# Shaping a minibinder for the DsbD domain of Anaplasma platys

How can a small protein grip a surface where nonpolar side chains, charged groups and exposed backbone lie side by side? Covering nonpolar atoms is generally favorable, but each polar group taken out of water needs a new partner. That is the problem posed by the target, a thiol:disulfide interchange protein DsbD N-terminal domain-containing protein from Anaplasma platys, whose strands and loops place methionines, prolines and cysteines near lysines.

Target sequence: MKFLKGTRFALAWGLLLFSSVSCWGSKEADNLDNAYDDHAKVQVVVESYSESKMSLSVAIDVESGWHIYAEDPGDVGMPTKFWFEEDDGIKDLHVTWPEFSRTSVQLGKKVFRSNIYKGVTHFPITFTLLNDTEKQLQLHVSYAVCGEMCIPVSRAFTVEIPENSFNTNAR

The binder has 69 residues, with three strands and two helices.

Starting sequence: MLYAQYYQDKDGVYVEFYDEDEEDGKKRPILQFWLPYDKDFDIPDLTELYKLDEEEEEIVKEFLEEILD

A model of the two together, with the target as the first chain:
Amino acid sequence: MKFLKGTRFALAWGLLLFSSVSCWGSKEADNLDNAYDDHAKVQVVVESYSESKMSLSVAIDVESGWHIYAEDPGDVGMPTKFWFEEDDGIKDLHVTWPEFSRTSVQLGKKVFRSNIYKGVTHFPITFTLLNDTEKQLQLHVSYAVCGEMCIPVSRAFTVEIPENSFNTNAR
Amino acid sequence: MLYAQYYQDKDGVYVEFYDEDEEDGKKRPILQFWLPYDKDFDIPDLTELYKLDEEEEEIVKEFLEEILD
């Protein structure tokens, strides 16, 4: 990564590309095991599977002094996003977004509003499988975790499709 | 010193401009935004949305010409 000095931003593009590619590409392929990365830990848990419908819970545990953004980040910030690959054969992907905190962010002389999550936040995710021959899916999770600086993170998690129906929240 | 970080994905670009103090190495953000590709922004729209002054507007214009073309 190469930093640009001075008052001009004409050659600013490329500084983040190396950093973003390094964060995104080097960590996402292998990680099933709740790895902590860059001031947040992400855990994916299958909650239920029945009649081609799956429920997951994504927990993002953000380090004290840091935060991530809601689906609508407000005036500033990068939206937190969840998706599956286009060819994974799913439909009706729905994320339940928990209530977020509204806060003020000062950038230089300006004050903006942001919609953020701090601490541990759970994101319930439901979807329908279009066929029953798949054994694994890849869930993508991206966010920017911000404290004294912002770090964009993009990761992929292998979701194993259970052979049999179950529901951990049957009550 | 004045630096930029950015991240692009299929949906948009995230940008942060910051100052780094050479004595203590601390980074201080001065301007930050997310530009979704599905919105039709031009410089007047961004100036209104982020309340840019003339210098900030020029910086954003130069940066966007570098990454979005």

All structures and outcomes here are model predictions, and none comes from an experiment. Each variant is made from, and compared with, the best design so far, called the working design. Mutations are always in the binder, and target residues are marked as such.

## Glu16Leu and Glu66Trp

What happens when glutamates in the second strand and second helix become hydrophobic?

Prediction: The effect is negative. Glu16 only grazes target Cys150, and Glu66 has no steady partner, so lost contacts do little to explain why the variant cannot be placed reliably on the target. The starting sequence remains the working design.

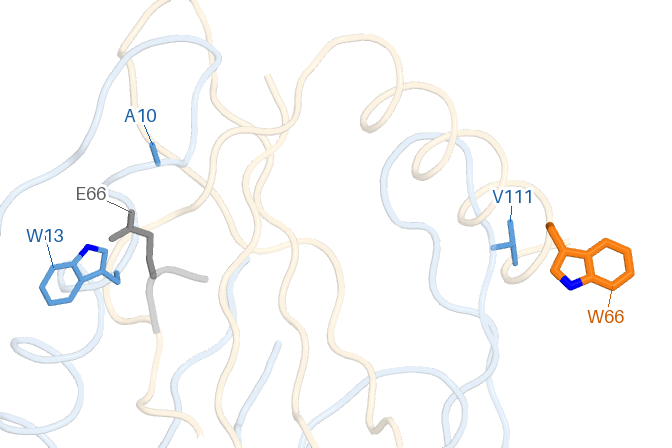
Glu66Trp is overlaid on the earlier pose, with the old side chain gray, the new one orange, and target Ala10, Trp13 and Val111 blue. In every panel, a dashed line is a polar contact in that particular model; only those that persist from model to model count as bonds in the text.

## Leu2Phe, Glu16Asp, Glu22Leu and Lys51Val

How do two conservative strand mutations fare alongside two that remove loop charges?

Prediction: Together they have a negative effect, and no dependable pose emerges. In the working design, Leu2 rests on target Phe9 and Lys51 on target Lys110, while Glu16 and Glu22 brush target Cys150 and Lys5, respectively. Disturbed packing may contribute, but no single mutation can be blamed.

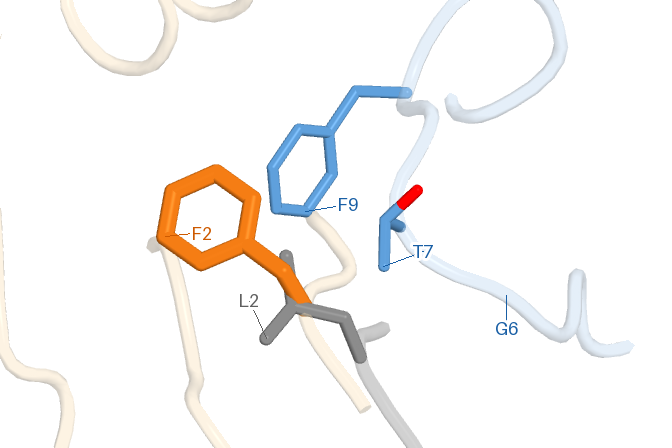
Leu2Phe is overlaid on the earlier pose near target Gly6, Thr7 and Phe9.

## Tyr6Phe and Phe17Val

What follows from trimming aromatic side chains in the first and second strands?

Prediction: The result is negative. Tyr6 lies against target Trp13, Leu16 and Leu17, whereas Phe17 makes no lasting target contact. The variant's placement is uncertain. Losing the hydroxyl could matter, or the smaller valine could weaken the binder's own packing.

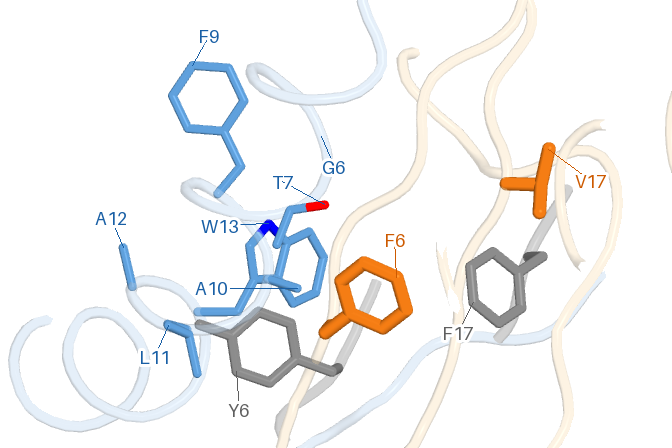
Tyr6Phe and Phe17Val appear with target residues including Phe9, Leu11 and Trp13.

## Asp9Tyr

Does an aromatic ring suit this acidic position in the first strand?

Prediction: On its own, this mutation has a negative effect. Asp9 forms a salt bridge with target Lys81, which neutral tyrosine cannot reproduce. The variant has no convincing pose, suggesting that the charge, the small size or both are useful here.

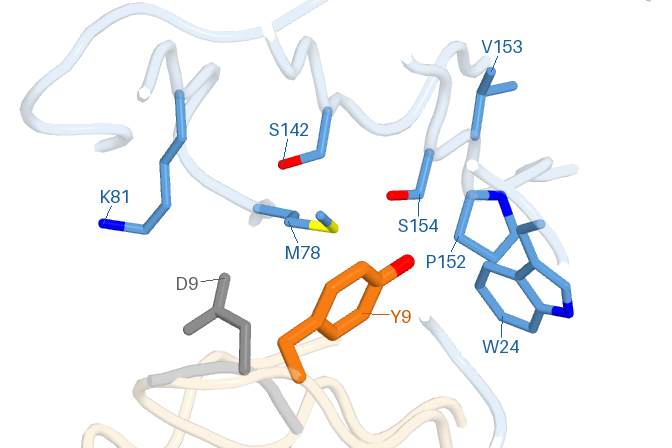
Asp9Tyr is shown with target Met78, Lys81, Ser142 and Pro152.

## Phe17Leu, Lys27Ile and Glu56Asp

What comes of placing aliphatic residues in the second and third strands while shortening an acid in the second helix?

Prediction: The combined effect is negative, with no clear binding arrangement. Of the original residues, only Glu56 steadily engages the target, through a salt bridge to its Lys110. Aspartate keeps the charge but may lack the reach, and the strand mutations could also affect the fold.

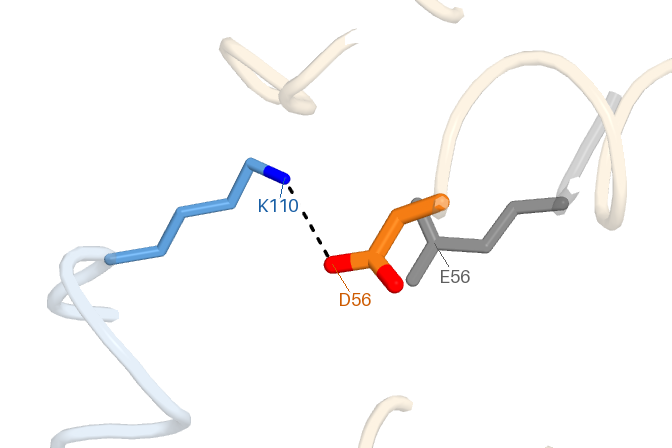
Glu56Asp is shown with target Lys110.

## Ala4Arg, Glu16Lys, Trp34Gln and Ile59Val

How does the binder respond to two new positive charges in its sheet and smaller residues in the third strand and second helix?

Prediction: The response is negative. Trp34 covers target Met78 and Pro79, and Ile59 meets target Phe9, while Ala4 and Glu16 make only glancing contact. The variant's pose is unresolved. Removing the broad indole ring from a nonpolar patch is one plausible cause among several.

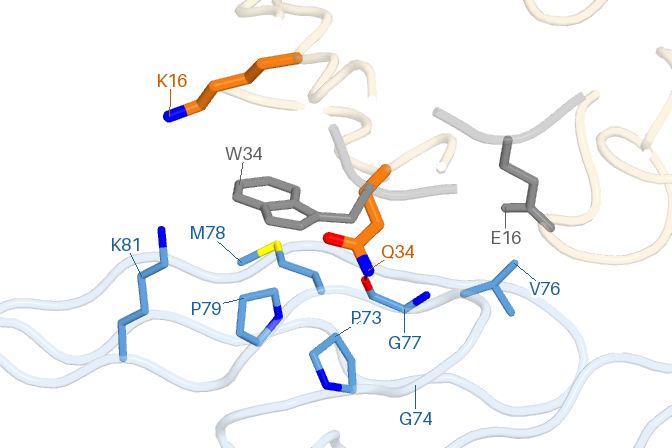
Trp34Gln and Glu16Lys appear with target Gly77, Met78, Pro79 and Lys81.

## Pro29Leu

What does exchanging proline for leucine do in the third strand?

Prediction: The effect is positive. Pro29 only skims target Leu107, Gly108 and Glu148, whereas leucine settles against that Leu107. As the binder shifts, Tyr14 reaches target Ala144, and Tyr18 meets target Met149 and hydrogen-bonds to the backbone of target Cys150. Tyr3 leaves target Phe3, and Gln32 leaves target Leu107.

Proline lacks a backbone NH and often distorts strands, so its removal may help along with the added nonpolar surface. Pro29Leu enters the working design.

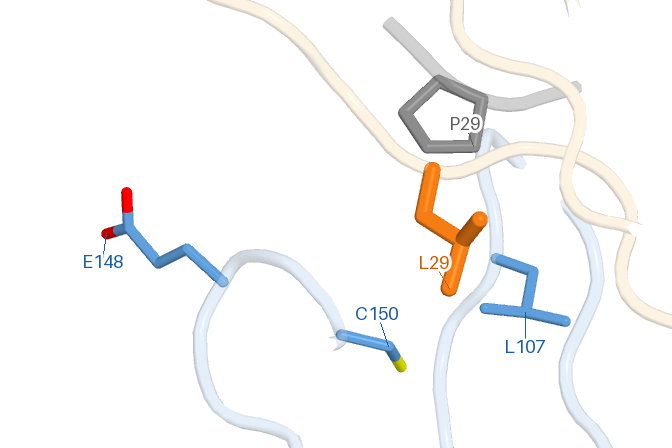
Pro29Leu is shown with target Leu107, Glu148 and Cys150.

## Tyr14Trp

How does a larger aromatic residue fare in the second strand?

Prediction: Enlarging the ring has a negative effect. Tyr14 fits among target Gly77, Met78, Ala144 and Pro152, but the tryptophan variant finds no reliable placement. The space may be too tight for an indole.

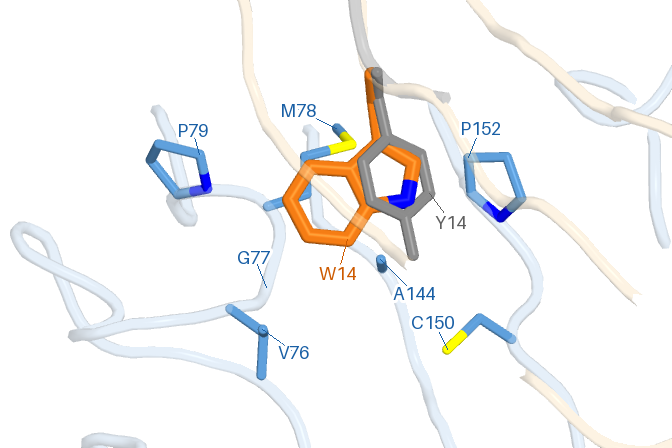
Tyr14Trp is overlaid on the earlier pose among target Gly77, Met78, Ala144 and Pro152.

## Gln5Thr

What happens when a first-strand glutamine becomes a shorter, branched residue?

Prediction: The outcome is positive, and Gln5Thr is kept. The pose shifts, but at this stage neither residue holds a steady target contact, so the contacts offer no explanation. Threonine's preference for strands may support the binder's sheet.

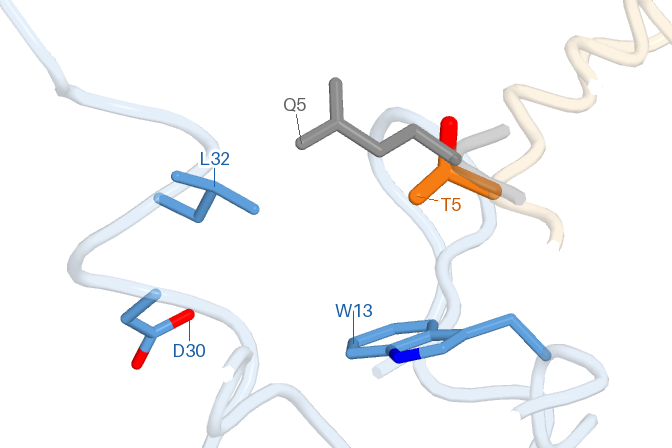
Gln5Thr appears with target Trp13, Asp30 and Leu32.

## Tyr14Ala, Glu16Pro, Trp34Pro and Ile67Phe

What results from putting alanine and two prolines into the sheet, with phenylalanine in the second helix?

Prediction: The effect is strongly negative, leaving no credible pose. Beforehand, Tyr14 contacts target Gly77, Met78 and Ala144, Glu16 contacts target Cys150, and Trp34 contacts target Pro79. Ile67 hardly reaches target Leu11. Stripping away two rings while adding prolines probably harms both packing and strand geometry.

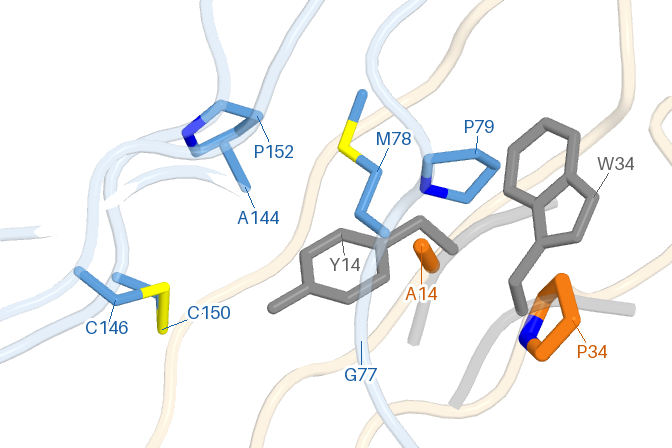
Tyr14Ala and Trp34Pro are shown with target Gly77, Met78, Pro79 and Ala144.

## Tyr7Lys, Glu48Asp and Lys51Asn

How does a first-strand lysine combine with shorter residues in the first helix and the loop after it?

Prediction: This combination is strongly negative. Tyr7 lies across target Met78, Pro152 and Ser154. Lys51 touches target Lys110 and bonds to it through the binder's backbone, while Glu48 has no regular partner. With the variant's position uncertain, a loss at either contact site could be responsible.

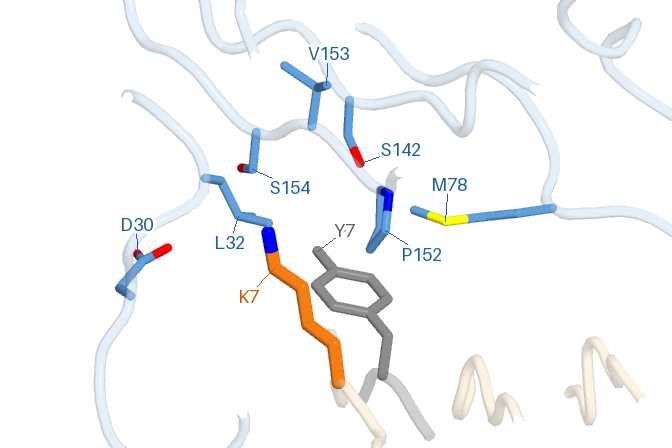
Tyr7Lys appears with target Met78, Pro152, Val153 and Ser154.

## Tyr7Lys

What does the same lysine do by itself?

Prediction: Its effect is strongly negative, again without a trustworthy pose. This mutation is therefore enough to undermine the current working design. A flexible, charged chain probably substitutes poorly for a flat ring over target Met78, Pro152 and Ser154.

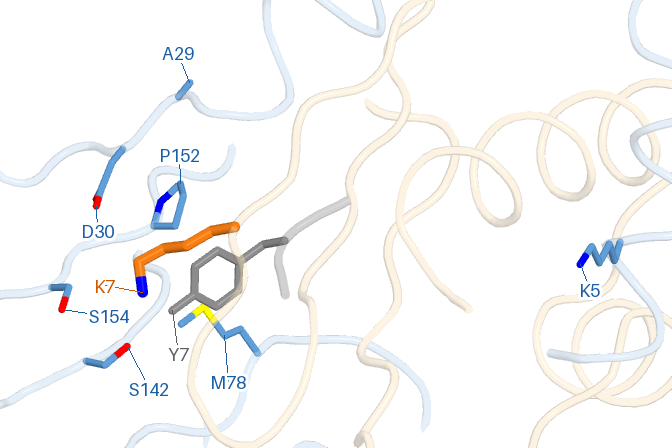
Tyr7Lys is shown with target Met78, Ser142, Pro152 and Ser154.

## Gln32Asp, Tyr50Phe, Lys51Asn and Val60Leu

What happens when a third-strand aspartate accompanies mutations in both helices and the loop between them?

Prediction: A positive effect results, and all four are carried forward. Like Gln32, Asp32 hydrogen-bonds to target Tyr69. Its link to target Gly77 now runs backbone to backbone, and its packing moves from target Val76 to Cys150. Phe50 stays on target Phe112 but gives up target Val76 and tyrosine's bond to the backbone of target Asp75. Asn51 still touches target Lys110, although the backbone bond to that lysine passes to Leu49. Position 60 has no steady target contact before or after.

In the shifted pose, Trp34 also pairs its backbone with target Gly77, and Tyr14 reaches target Cys150. Tyr7, Asp11 and Leu29 lose packing against target Ser154, Lys81 and Leu107, respectively. Better backbone pairing may outweigh these losses, though the credit belongs to the set.

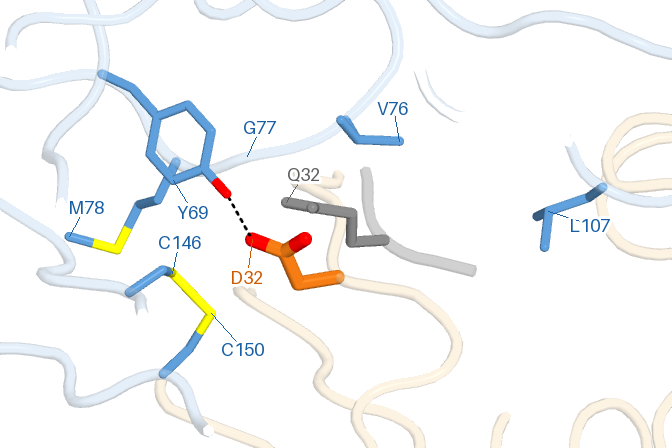
Gln32Asp appears with target Tyr69, Val76, Gly77 and Cys150.

## Glu16Val and Leu31Ile

How do beta-branched, nonpolar residues fare in the second and third strands?

Prediction: Their joint effect is positive, so both join the working design. Val16 keeps glutamate's contact with target Cys150, and Ile31 adds target Val76 to leucine's contact with target Leu107. The binder moves, bringing Lys27 onto target Met149 and Leu29 onto target Met149 and Cys150. That cysteine loses its contact with binder Tyr14 and its bond with binder Tyr18, while Lys10 no longer sits near the like charge of target Lys81.

Both new residues favor strands and suit nonpolar neighbors, which may explain the gain. Removing the charge at position 16 is no guarantee, since leucine there belongs to an earlier negative pair.

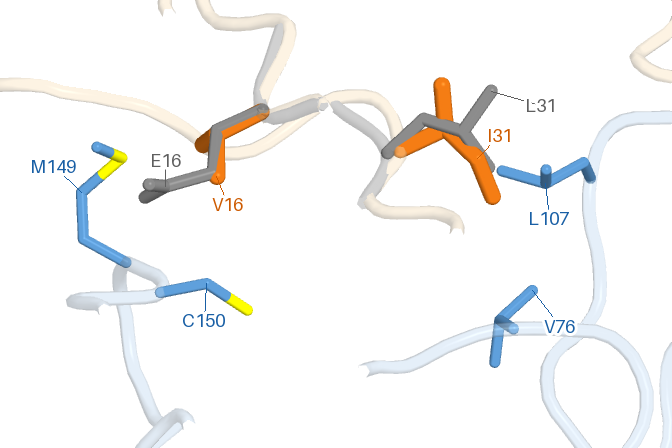
Glu16Val and Leu31Ile are shown with target Val76, Leu107, Met149 and Cys150, with the old binder overlaid on the new pose.

## Leu29Arg, Glu48Asp and Leu49Arg

What follows when arginines replace leucines in the third strand and first helix, and a helix acid is shortened?

Prediction: The effect is positive, and all three mutations are retained. Arg29 preserves leucine's packing against target Met149 and Cys150 and its backbone pairing with target Glu148. It adds contact with target Leu107 and hydrogen bonds to target Tyr69 and the backbone of target Gly147. As the pose adjusts, Ile31 reaches target Phe112.

The helix gives up contacts: Asp48 lacks glutamate's faint touch on target Lys110, and Arg49 loses the backbone bond to that lysine, merely brushing target Phe112. Arg29, with its nonpolar stem and hydrogen-bonding tip, offers a plausible explanation, but it is not tested alone.

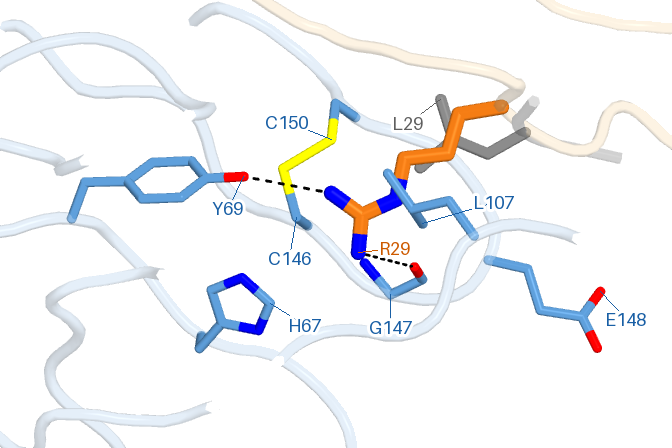
Leu29Arg appears with target Tyr69, Leu107, Gly147, Glu148 and Cys150.

## Tyr3Val, Tyr7Lys and Arg49Lys

How does this working design respond to replacing two first-strand tyrosines and a first-helix arginine?

Prediction: The effect is roughly neutral, and the working design stays unchanged. Lys7 retains target Pro152 but loses tyrosine's contacts with target Met78 and Ser154. Position 3 has no steady partner either way, and Lys49 gains a backbone bond to target Lys110. In the altered pose, Asp9 bonds to target Ser142 and Lys10 meets target Trp83, while Asp11 loses its salt bridge with target Lys81.

The cost of Tyr7Lys thus appears to depend on context. The remodelled third strand may now hold the binder in place, or the accompanying mutations may compensate.

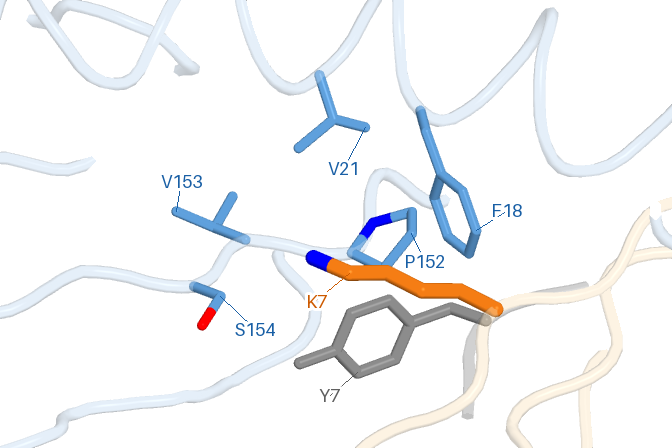
Tyr7Lys is shown with target Pro152, Val153 and Ser154, with the old binder overlaid on the new pose.

## Glu55Asp and Ile59Leu

What do two conservative mutations in the second helix do?

Prediction: They are about neutral, and neither is adopted. Although the pose shifts, neither position engages the target consistently before or after, which fits the lack of change.

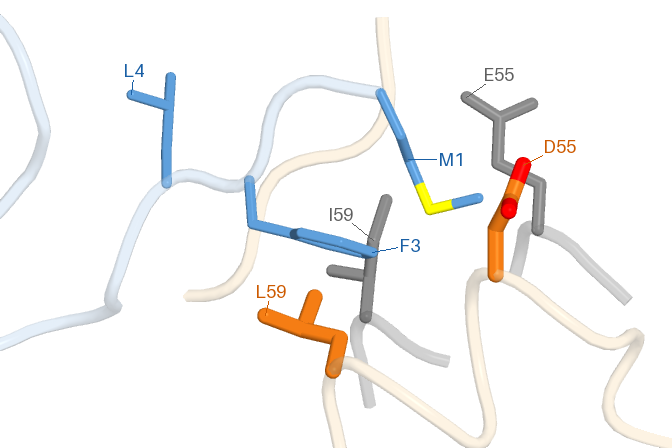
Glu55Asp and Ile59Leu appear with target Met1, Phe3 and Leu4, with the old binder overlaid on the new pose.

## Asp9Asn, Arg28Gly and Asp32Glu

What happens when a first-strand acid is neutralized and the third strand receives a glycine and a longer acid?

Prediction: The outcome is strongly negative, with no well-defined pose. Asp9 pairs with target Lys81, Arg28 grazes target Glu148, and Asp32 bonds to target Tyr69 and Gly77 while touching target Cys150. Asparagine cannot form the salt bridge, glycine may loosen the strand, and glutamate may overshoot its partners. Their shares in the loss cannot be separated.

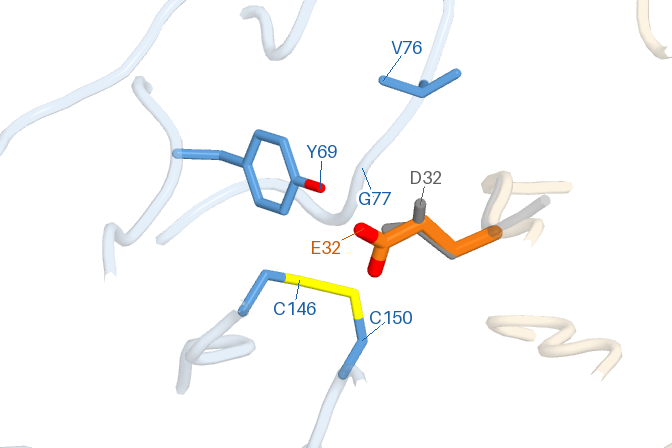
Asp32Glu is overlaid on the earlier pose near target Tyr69, Gly77 and Cys150.

## The final design

The best design overall is the one formed by adding Leu29Arg, Glu48Asp and Leu49Arg. It also carries Gln5Thr, Glu16Val, Leu31Ile, Gln32Asp, Tyr50Phe, Lys51Asn and Val60Leu. Relative to the start, the predicted effect is strongly positive, and the interface is modelled with confidence.

Final sequence: MLYATYYQDKDGVYVVFYDEDEEDGKKRRIIDFWLPYDKDFDIPDLTDRFNLDEEEEEILKEFLEEILD

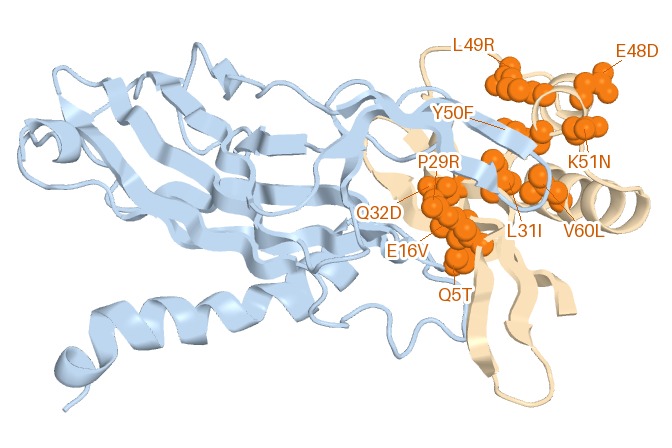
The whole final complex shows the target in pale blue and the binder in pale orange, with side chains that differ from the start as orange spheres.

## What this target wants from a binder

The predictions favor a third strand that pairs its backbone with the target's loops, through binder position 29 at target Glu148 and positions 32 and 34 at target Gly77. The favored side chains are a long hydrogen-bond donor at 29 and a short acid at 32, both engaging target Tyr69, with a branched hydrophobe at 31 against target Val76, Leu107 and Phe112. These arrive in groups, so their individual value is inferred.

Around that strand, the modelled interface uses aromatic Tyr7, Tyr14 and Trp34 to cover the patch formed by target Met78, Pro79 and Pro152. Compact Val16 joins Tyr18 and Lys27 at target Met149, and acidic Asp9 and Asp11 pair with target Lys81. Phe50 and Asn51 rest on target Phe112 and Lys110, respectively.

The predictions disfavor proline at 29, tryptophan at 14 and tyrosine at 9. Combined mutations also caution against other strand prolines, removing the rings at 14 and 34, and lengthening Asp32. Tyrosine remains the safer choice at 7, where lysine is tolerated only in a later design alongside other mutations.